# Designing an antibody Fv against a bAvd family protein

The target is a diversity-generating retroelement protein of the bAvd family, from Hyellaceae.

Target sequence: MQDFTQLKVWQKAHSFTVNLYKMTADFPSEEKFGLTNQIRRASVSIESNLAEGCGRNGDFGRSTFAGNPQITPSEFSRFVDLAQGSAYEVRCQLFIARDLGYLSVDKFDLLVGKIDEISRMMIAFQKKLKADS

Starting Fv, with the heavy (H:) and light (L:) chains each numbered sequentially: VH: EVQLVESGGGLVQPGGSLRLSCAASGYTFTDNDINWVRQAPGKGLEWVGRIDSKDGDTQYSGKFKGRFTISADTSKNTAYLQMNSLRAEDTAVYYCARDDEFLIGVFDVWGQGTLVTVSS VL: DIQMTQSPSSLSASVGDRVTITCRSSQSIESRNGDNFLEWYQQKPGKAPKLLIYKDSNLQSGVPSRFSGSGSGTDFTLTISSLQPEDFATYYCFQSSPKPGTFGQGTKVEIK

Backbone model:
């Protein structure tokens, strides 16, 4: 069992990525190496950065996750920042897909809602780590 | 104050059905999963299942698969346990418990429980 | 499914004693990075369980420092360094990963 699989935001990001692959499967074939590839890579990058943060920090629930730079290095928070950047990239690319007609308004609203939820969870998680300092 | 309050327990005949409620207050309901855990009289704790209160995704112990269904209503800040085809061995106190916001399987707040008695 | 076996099933102890409760999993629950997703709960008669320890050794906020957890792989220990009157209760371990989550059968700590 992988340690990152117990992190709720990782599970949400993973579920989003799986759904995104399904929803982008019908994008035009000329986008295979364009928008389709770009948005899928950005989505995978969200969960990959969260997983890497777990591997480097080991245990975000340790008593020294207090936000003190000398005691609890914020390397996990840095990976969360990278994941957040990828989430905004996906968000941007969802607007492109909608405006090109690749996504219906309903599918766009669903996906943007999910990515915004993931972004909020990452912000809240970083705040929790800082508050525990 | 974060609180979970179970209700809907009572006496039911074998083969019957019962719906338990878990009313949540004092926090943002959609931030945390809700779990159901039961305890037969004089026995230990047994995990029943979990629901993501925001999107409705569920997980169950295989022991209860097909007979018990967990749901949530975010407009009422309430999770539910629907129990069907009840048996005498389902007699227990049923607790709801909140997961930690960030870790799965860490039950940081519990309700006081509601007793379900399955008897003729 | 992972079976969690606690030892002893019950014990009698006096205030001030050091108490050790063990929990053994039927197979290793250690994650790739060395984490153990194992919790300890305290339950007093007629009350709901209370979280003491999460992820093997992390003390929950508000729990006295006389409680500690340790272990690895298949063998886990809850220790109460100096038993207090309010510590007479039943203690349960819970493994939360791998799925499904499972409780141990409980260890009752009684006054001697």
């Amino acid at each position: 069992m992988q340690d990152f699989t117990q992190l709720k935001v990782w599970q949400k990001a993973h579920s989003f990525t799986v759904n995104l692959y399904k929803m982008t499967a019908d994008f035009p074939s000329e986008e295979k190496f364009g928008l389709t590839n770009q948005i899928r890579r950005a989505s995978v990058s969200i969960e990959s950065n969260l997983a890497e943060g777990c591997g480097r920090n080991g245990d975000f629930g340790r008593s020294t996750f207090a936000g003190n730079p000398q005691i609890t290095p914020s390397e996990f928070s840095r990976f969360v920042d990278l994941a957040q950047g990828s989430a905004y990239e996906v968000r941007c690319q969802l607007f492109i897909a909608r405006d090109l007609g690749y996504l219906s308004v309903d599918k766009f609203d669903l996906l943007v809602g999910k990515i915004d939820e993931i972004s909020r969870m990452m912000i809240a998680f970083q705040k929790k780590l800082k508050a525990d300092s | 104050e974060v609180q979970l309050v179970e209700s809907g327990g009572g006496l039911v005949q074998p083969g019957g059905s019962l719906r338990l409620s878990c009313a949540a207050s004092g926090y943002t309901f959609t931030d945390n999963d809700i779990n159901w855990v039961r305890q037969a009289p004089g026995k230990g704790l047994e995990w029943v299942g979990r629901i993501d209160s925001k999107d409705g995704d569920t997980q169950y112990s295989g022991k209860f698969k097909g007979r018990f269904t967990i749901s949530a209503d975010t407009s009422k800040n309430t999770a539910y346990l629907q129990m069907n085809s009840l048996r005498a061995e389902d007699t227990a106190v049923y607790y709801c418990a909140r997961d930690d916001e960030f870790l799965i399987g860490v039950f940081d707040v519990w309700g006081q429980g509601t007793l379900v008695t399955v008897s003729s | 499914d992972i079976q969690m076996t606690q030892s002893p099933s019950s014990l009698s102890a006096s205030v001030g004693d050091r108490v050790t409760i063990t929990c053994r999993s039927s197979q290793s629950i250690e994650s790739r990075n060395g984490d153990n997703f194992l919790e300890w709960y305290q339950q007093k008669p007629g009350k709901a369980p209370k979280l003491l320890i999460y992820k093997d050794s992390n003390l929950q906020s508000g729990v006295p420092s006389r409680f500690s957890g340790s272990g690895s792989g298949t063998d886990f220990t809850l220790t109460i360094s100096s038993l207090q009157p309010e510590d007479f209760a039943t203690y349960y371990c819970f493994q939360s990963s791998p799925k499904p989550g499972t409780f141990g059968q409980g260890t009752k700590v009684e006054i001697k």

All structures, and all gains or losses in binding, are computed predictions rather than measurements.

## The loops facing the target's N-terminal region

How would H:D55Y + H:I104A + L:D35Y change the starting design's engagement with the target? Engagement is predicted to weaken. In the starting design, H:Asp55 forms a salt bridge with target Lys12. H:Ile104 rests against target Gln6, Lys8 and Gln11 while its backbone hydrogen-bonds to Gln6, and L:Asp35 sits near the like charges of target Asp3 and Asp59.

The candidate cannot be placed reliably on the target, so its contacts are unknown. Losing a charge pair and shrinking a well-packed side chain may outweigh any relief from repulsion. The starting design stays.

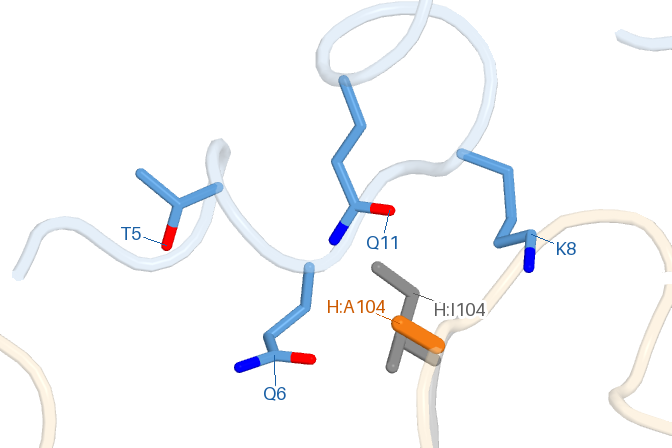
H:I104A beside target Thr5, Gln6, Lys8 and Gln11, with the old side chain gray, the new one orange and target residues blue. The close-ups each come from a single predicted structure, whose polar contacts are dashed; only those that persist from model to model count as bonds in the text.

What does L:R32S + L:D35N do to complex formation? Complex formation is predicted to be favoured. L:Arg32 only grazes target Met1 and Gln2, whereas L:Ser32 makes a backbone-to-backbone hydrogen bond with Met1. L:Asn35 lies against target Asp3 and hydrogen-bonds to it and to the backbone of Gly58. Nearby, L:Ser31 trades packing against Asp3 for a hydrogen bond.

Asparagine is about the size of aspartate but is neutral and can donate hydrogen bonds, which plausibly suits this acidic patch. The credit belongs to the pair, and both edits are carried forward.

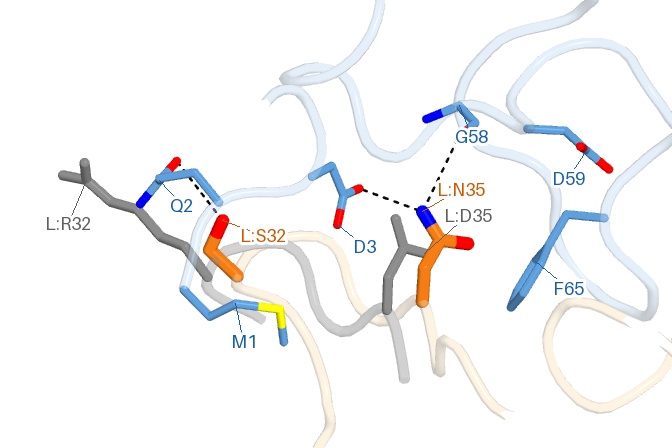
L:D35N and L:R32S with target Met1, Gln2, Asp3, Gly58, Asp59 and Phe65.

Is H:F107L + L:F37Y + L:S96A expected to keep, gain or lose binding? It is likely to lose a great deal. In the best design so far, L:Phe37 nestles against target Asp3, Gln6 and Phe60, L:Ser96 brushes Gln6, and H:Phe107 has no lasting contact with the target.

No dependable arrangement emerges for the new complex. A phenylalanine at the base of CDR-H3 often supports the loop and the pairing of the chains, so the damage could be indirect, but none of these edits is isolated. The candidate is dropped.

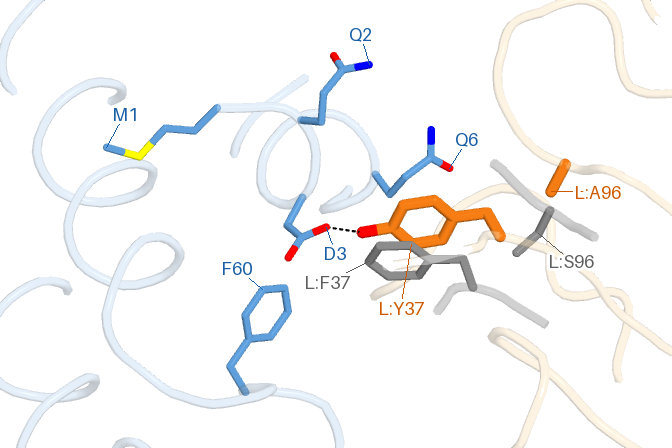
L:F37Y and L:S96A with target Met1, Gln2, Asp3, Gln6 and Phe60.

How would H:D100H + L:F37Y affect engagement? Predicted engagement is about unchanged. H:Asp100 has a salt bridge with target Arg62, and histidine offers no stable contact in its place. L:Tyr37 keeps the packing against target Asp3 and Gln6, exchanges Phe60 for Met1, and adds a hydrogen bond to Asp3.

H:Leu103 also leaves target Phe60, and both it and H:Phe102 now meet Phe65. The gains and losses may roughly cancel. Neither edit is kept.

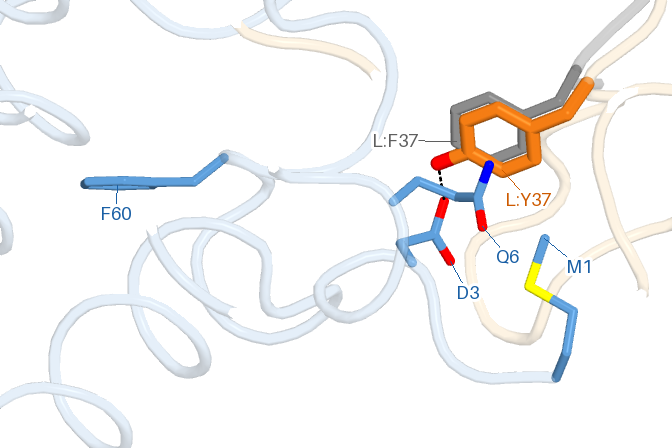
L:F37Y with target Met1, Asp3, Gln6 and Phe60.

## Positions in and around the contact loops

What is the outcome of H:D108E + L:K99N for complex formation? It is predicted to be disfavoured. Neither position holds a persistent contact with the target, before or after editing. Elsewhere, H:Asp52 even gains a salt bridge with target Lys8, and L:Ser97 a hydrogen bond to Gln6.

The contacts do not explain this loss, a reminder that added bonds need not mean a better design. The best design so far stands.

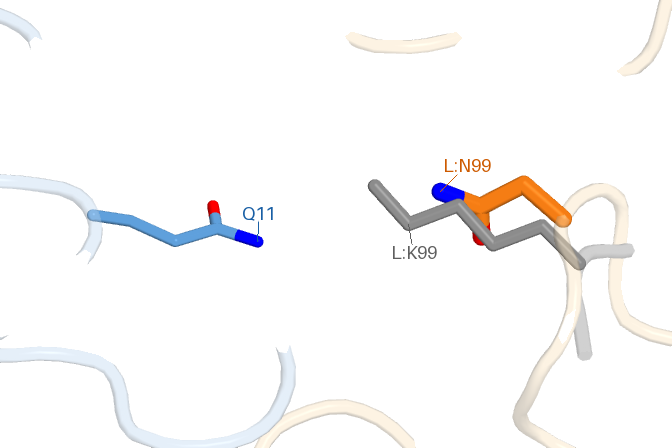
L:K99N with target Gln11.

Should H:D99E + L:I29L + L:F37Y keep, gain or lose binding? A large loss is predicted. Beforehand, H:Asp99 makes no consistent target contact, L:Ile29 just reaches target Met1, and L:Phe37 lies against Asp3, Gln6 and Phe60.

The candidate's placement is too uncertain to read contacts from. Each edit looks conservative, but changing a side chain's length or branching can disturb the loop it supports, which may be happening here. The candidate is set aside.

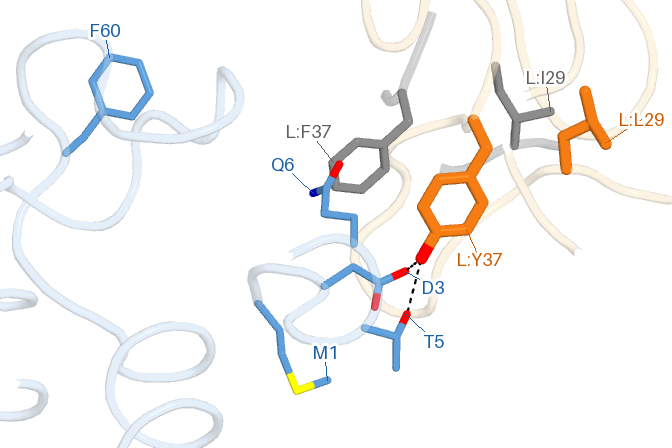
L:F37Y and L:I29L with target Met1, Asp3, Thr5, Gln6 and Phe60.

How would H:N32H + L:D56T alter engagement? It is expected to stay much the same. Residue H:32 skims target Lys8 as either asparagine or histidine, and L:56 has no regular target contact in either form. L:Asn33 loses a hydrogen bond to the backbone of target Cys54, at no evident cost.

These peripheral positions seem to tolerate the swaps, but the edits are not retained.

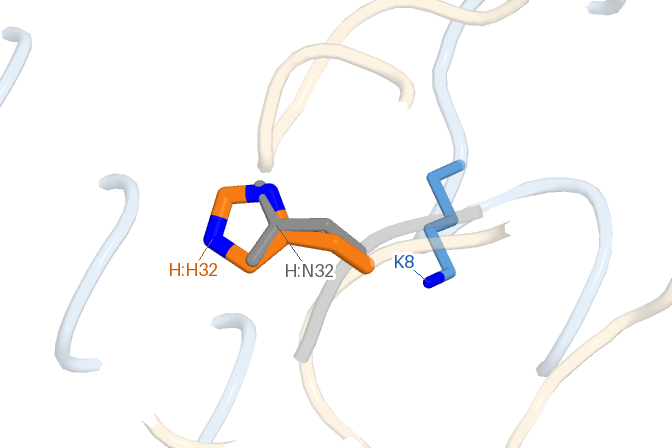
H:N32H with target Lys8.

## CDR-H3 and the light-chain contacts

What does H:N32H + H:E101R + L:S96A mean for complex formation? The prediction favours it. H:Glu101 has only glancing contact with target Lys8 and Ala124, whereas H:Arg101 lies against Met121, a nonpolar neighbour that can suit arginine's long aliphatic stem. H:His32 and L:Ala96 give up their predecessors' faint contacts with target Lys8 and Gln6, respectively.

The binder also shifts. H:Asp57 replaces H:Asp52 in pairing with target Lys12, H:Asp99 forms a salt bridge with Lys8, and the H:Asp100 backbone hydrogen-bonds to Lys8. H:Lys54 leaves target Glu117 and the like charge of Arg120. The gain may come from this overall reseating, and all three edits are carried forward.

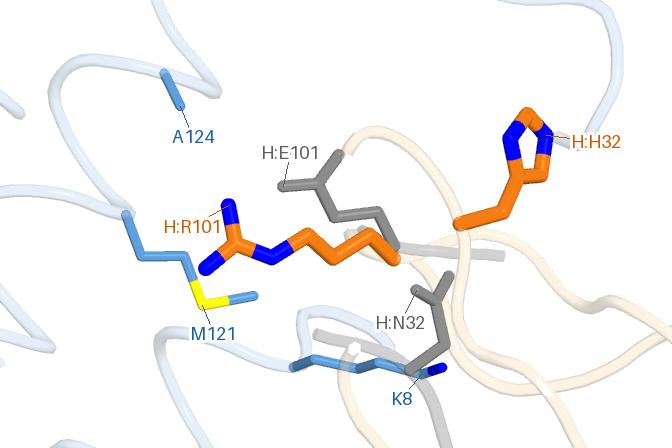
H:E101R and H:N32H with target Lys8, Met121 and Ala124.

Is H:K54D + L:F37Y likely to keep, gain or lose binding? It is likely to lose binding. Residue H:54 makes no sustained target contact as lysine or aspartate. L:Tyr37 still rests on target Gln6 and hydrogen-bonds to Asp3 instead of packing against it.

These small differences do not account for the decline. Another acid in the aspartate-rich CDR-H2 might be unfavourable, but that is conjecture. Both edits are discarded.

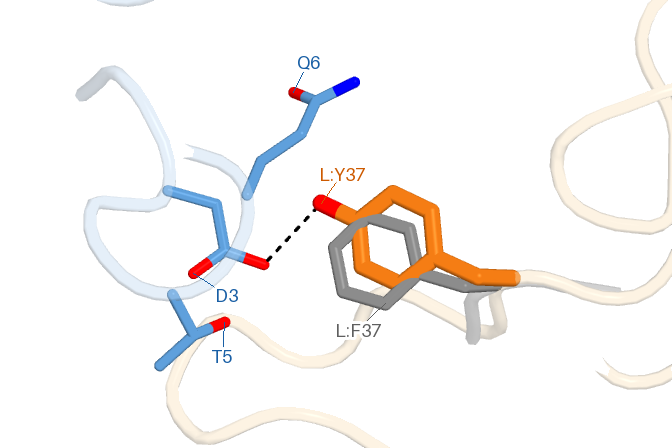
L:F37Y with target Asp3, Thr5 and Gln6.

How would H:D99S + H:R101D + H:D108E change engagement? It is predicted to weaken sharply. In the best design so far, H:Asp99 pairs with target Lys8, H:Arg101 leans on Met121, and H:Asp108 pairs with Arg62.

The modelling finds no trustworthy fit afterwards. Serine cannot form a salt bridge, aspartate lacks arginine's long stem, and glutamate holds its charge farther out. Disturbing all these CDR-H3 contacts together may be too much, and the candidate is dropped.

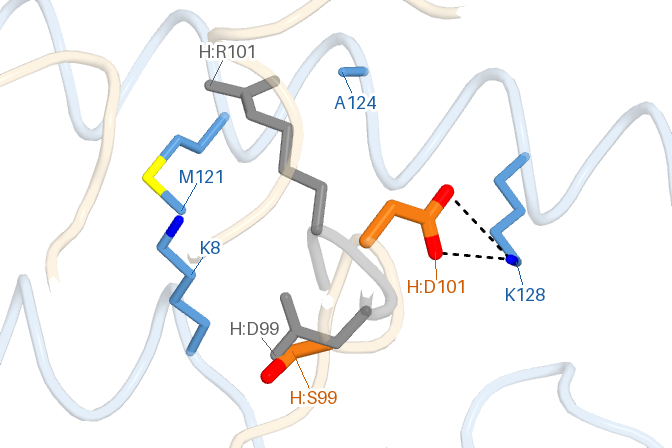
H:R101D and H:D99S with target Lys8, Met121, Ala124 and Lys128.

What happens to complex formation with H:D31L + H:D108S + L:K55N? It is predicted to be strongly disfavoured. H:Ser108 loses the salt bridge to target Arg62. L:Asn55 loses the one to target Asp59 and only brushes Gln6. H:Leu31 gains a backbone hydrogen bond to target Lys8, where H:Asp31 merely grazed Lys128.

The binder moves, H:Arg101 and H:Phe102 come away from target Met121, and H:Asp52 takes over Lys12 from H:Asp57. The lost charge pairs and packing plausibly outweigh the new contacts. The best design so far is unchanged.

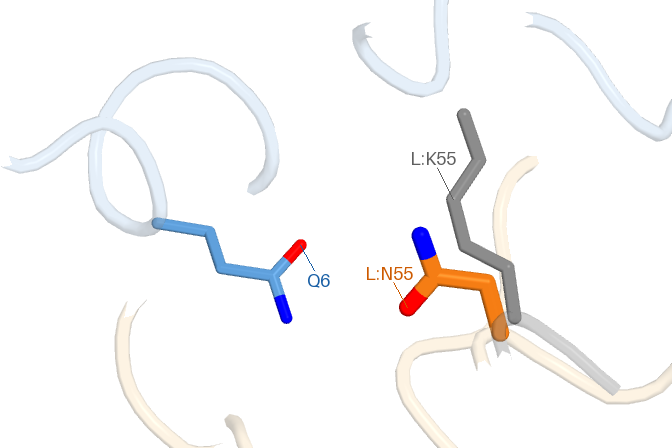
L:K55N with target Gln6, the old binder laid onto the new pose.

Would H:D99E + L:F37Y keep, gain or lose binding? It is likely to gain binding. L:Tyr37 extends the ring's packing from target Asp3 and Gln6 to Met1 and Ala66, and hydrogen-bonds to Asp3. H:Glu99 gives up the salt bridge with target Lys8, but the binder shifts so that H:Asp52 pairs with both Lys8 and Lys12. H:Lys54 returns to target Glu117, while H:Arg101 leaves Met121.

Tyrosine supplies both a ring and a hydrogen-bond donor, yet earlier candidates containing it did not improve, so any benefit seems to depend on context. This same pair fared badly alongside L:I29L in an earlier background, which casts suspicion on that edit without proving the case. Both edits are carried forward.

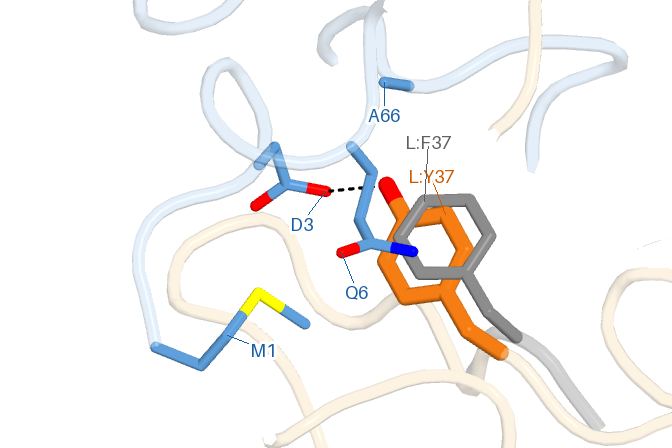
L:F37Y with target Met1, Asp3, Gln6 and Ala66, the old binder laid onto the new pose.

## CDR-H2 near target Lys12 and Glu117

How would H:K54D + H:V106L affect engagement? Weaker engagement is predicted. H:Lys54 lies against target Glu117, close to the like charge of Arg120. H:Asp54 forms a salt bridge with Arg120 but now presses a negative charge against Glu117. Position H:106 has no stable target contact either way.

As the binder shifts, H:Asp52 also approaches target Glu117 and loses Lys8, H:Leu103 loses Phe65, and H:Ile104 loses its packing against Lys8. Crowded acids and looser packing may explain the result, although this pose cannot explain the earlier decline involving H:K54D. Neither edit is kept.

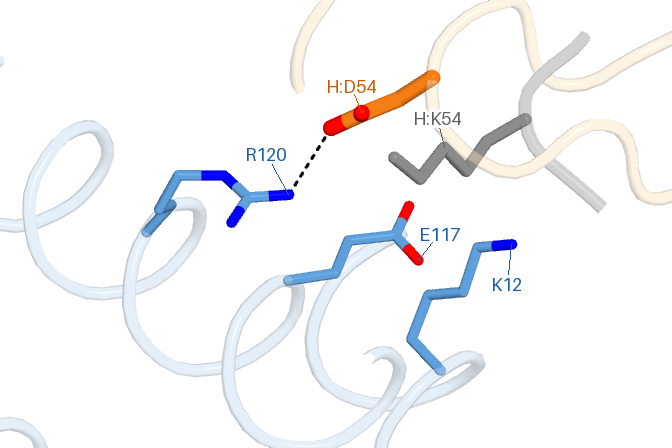
H:K54D with target Lys12, Glu117 and Arg120.

What effect does H:D52Y + L:S97A have on complex formation? It is expected to be disfavoured. H:Tyr52 settles against target Lys12 and Glu117 and hydrogen-bonds to Glu117, but gives up aspartate's salt bridges with Lys8 and Lys12. L:Ala97 still touches target Gln6 but loses serine's hydrogen bond to it, along with the Met1 contact.

Elsewhere, L:Asn33 parts from target Asn68 and L:Lys55 loses its packing against Phe65. The new aromatic contacts apparently fail to repay these losses, and the candidate is dropped.

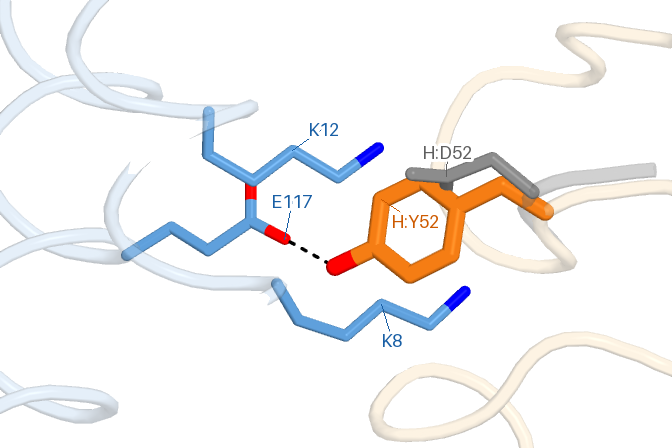
H:D52Y with target Lys8, Lys12 and Glu117.

## The resulting complex

The best design overall carries H:N32H + H:D99E + H:E101R + L:R32S + L:D35N + L:F37Y + L:S96A. It is predicted to bind far better than the starting design, with moderate confidence in the modelled interface.

Final sequence: VH: EVQLVESGGGLVQPGGSLRLSCAASGYTFTDHDINWVRQAPGKGLEWVGRIDSKDGDTQYSGKFKGRFTISADTSKNTAYLQMNSLRAEDTAVYYCAREDRFLIGVFDVWGQGTLVTVSS VL: DIQMTQSPSSLSASVGDRVTITCRSSQSIESSNGNNYLEWYQQKPGKAPKLLIYKDSNLQSGVPSRFSGSGSGTDFTLTISSLQPEDFATYYCFQASPKPGTFGQGTKVEIK

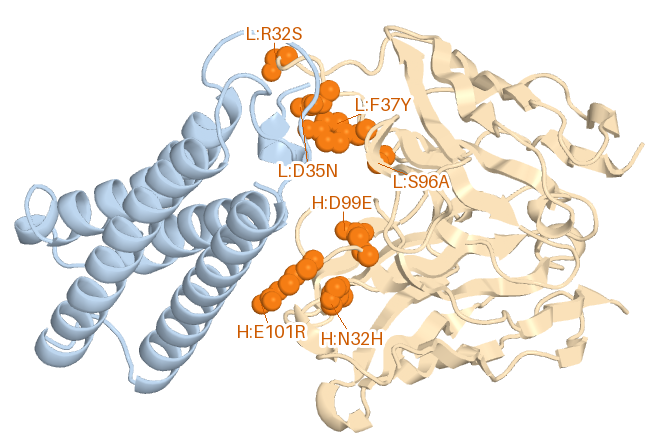
The whole final complex, with the target pale blue, the binder pale orange and side chains that differ from the start shown as orange spheres.

## What this target wants from a binder

Around target Met1, Asp3 and Gln6, the predictions favour neutral hydrogen-bonding residues: L:Ser31, L:Ser32, L:Asn33, L:Asn35 and L:Ser97, with L:Tyr37 adding an aromatic surface in the right context. At target Lys8 and Lys12, they favour acids, supplied by H:Asp33, H:Asp52 and H:Asp55.

The favoured design also keeps bulky hydrophobic residues at the tip of CDR-H3. H:Phe102 meets target Phe65, Ala124, Phe125 and Lys128, H:Leu103 meets Phe65 and Ala66, and H:Ile104 meets Gln6, Lys8 and Gln11. Backbone hydrogen bonds to Lys8 and Gln6 hold this tip in place. On either side, H:Lys54 lies against target Glu117, and L:Lys55 bonds to the backbone of Ser63 and Phe65.

The predictions argue against extra acids near target Asp3 or Glu117, against replacing the acids that face Lys8 and Lys12 with aromatic rings, and against removing several charge pairs at once. They also suggest caution at possible loop supports such as H:Phe107 and L:Ile29. Because every candidate combines edits, these preferences are inferences about combinations rather than established effects of single residues.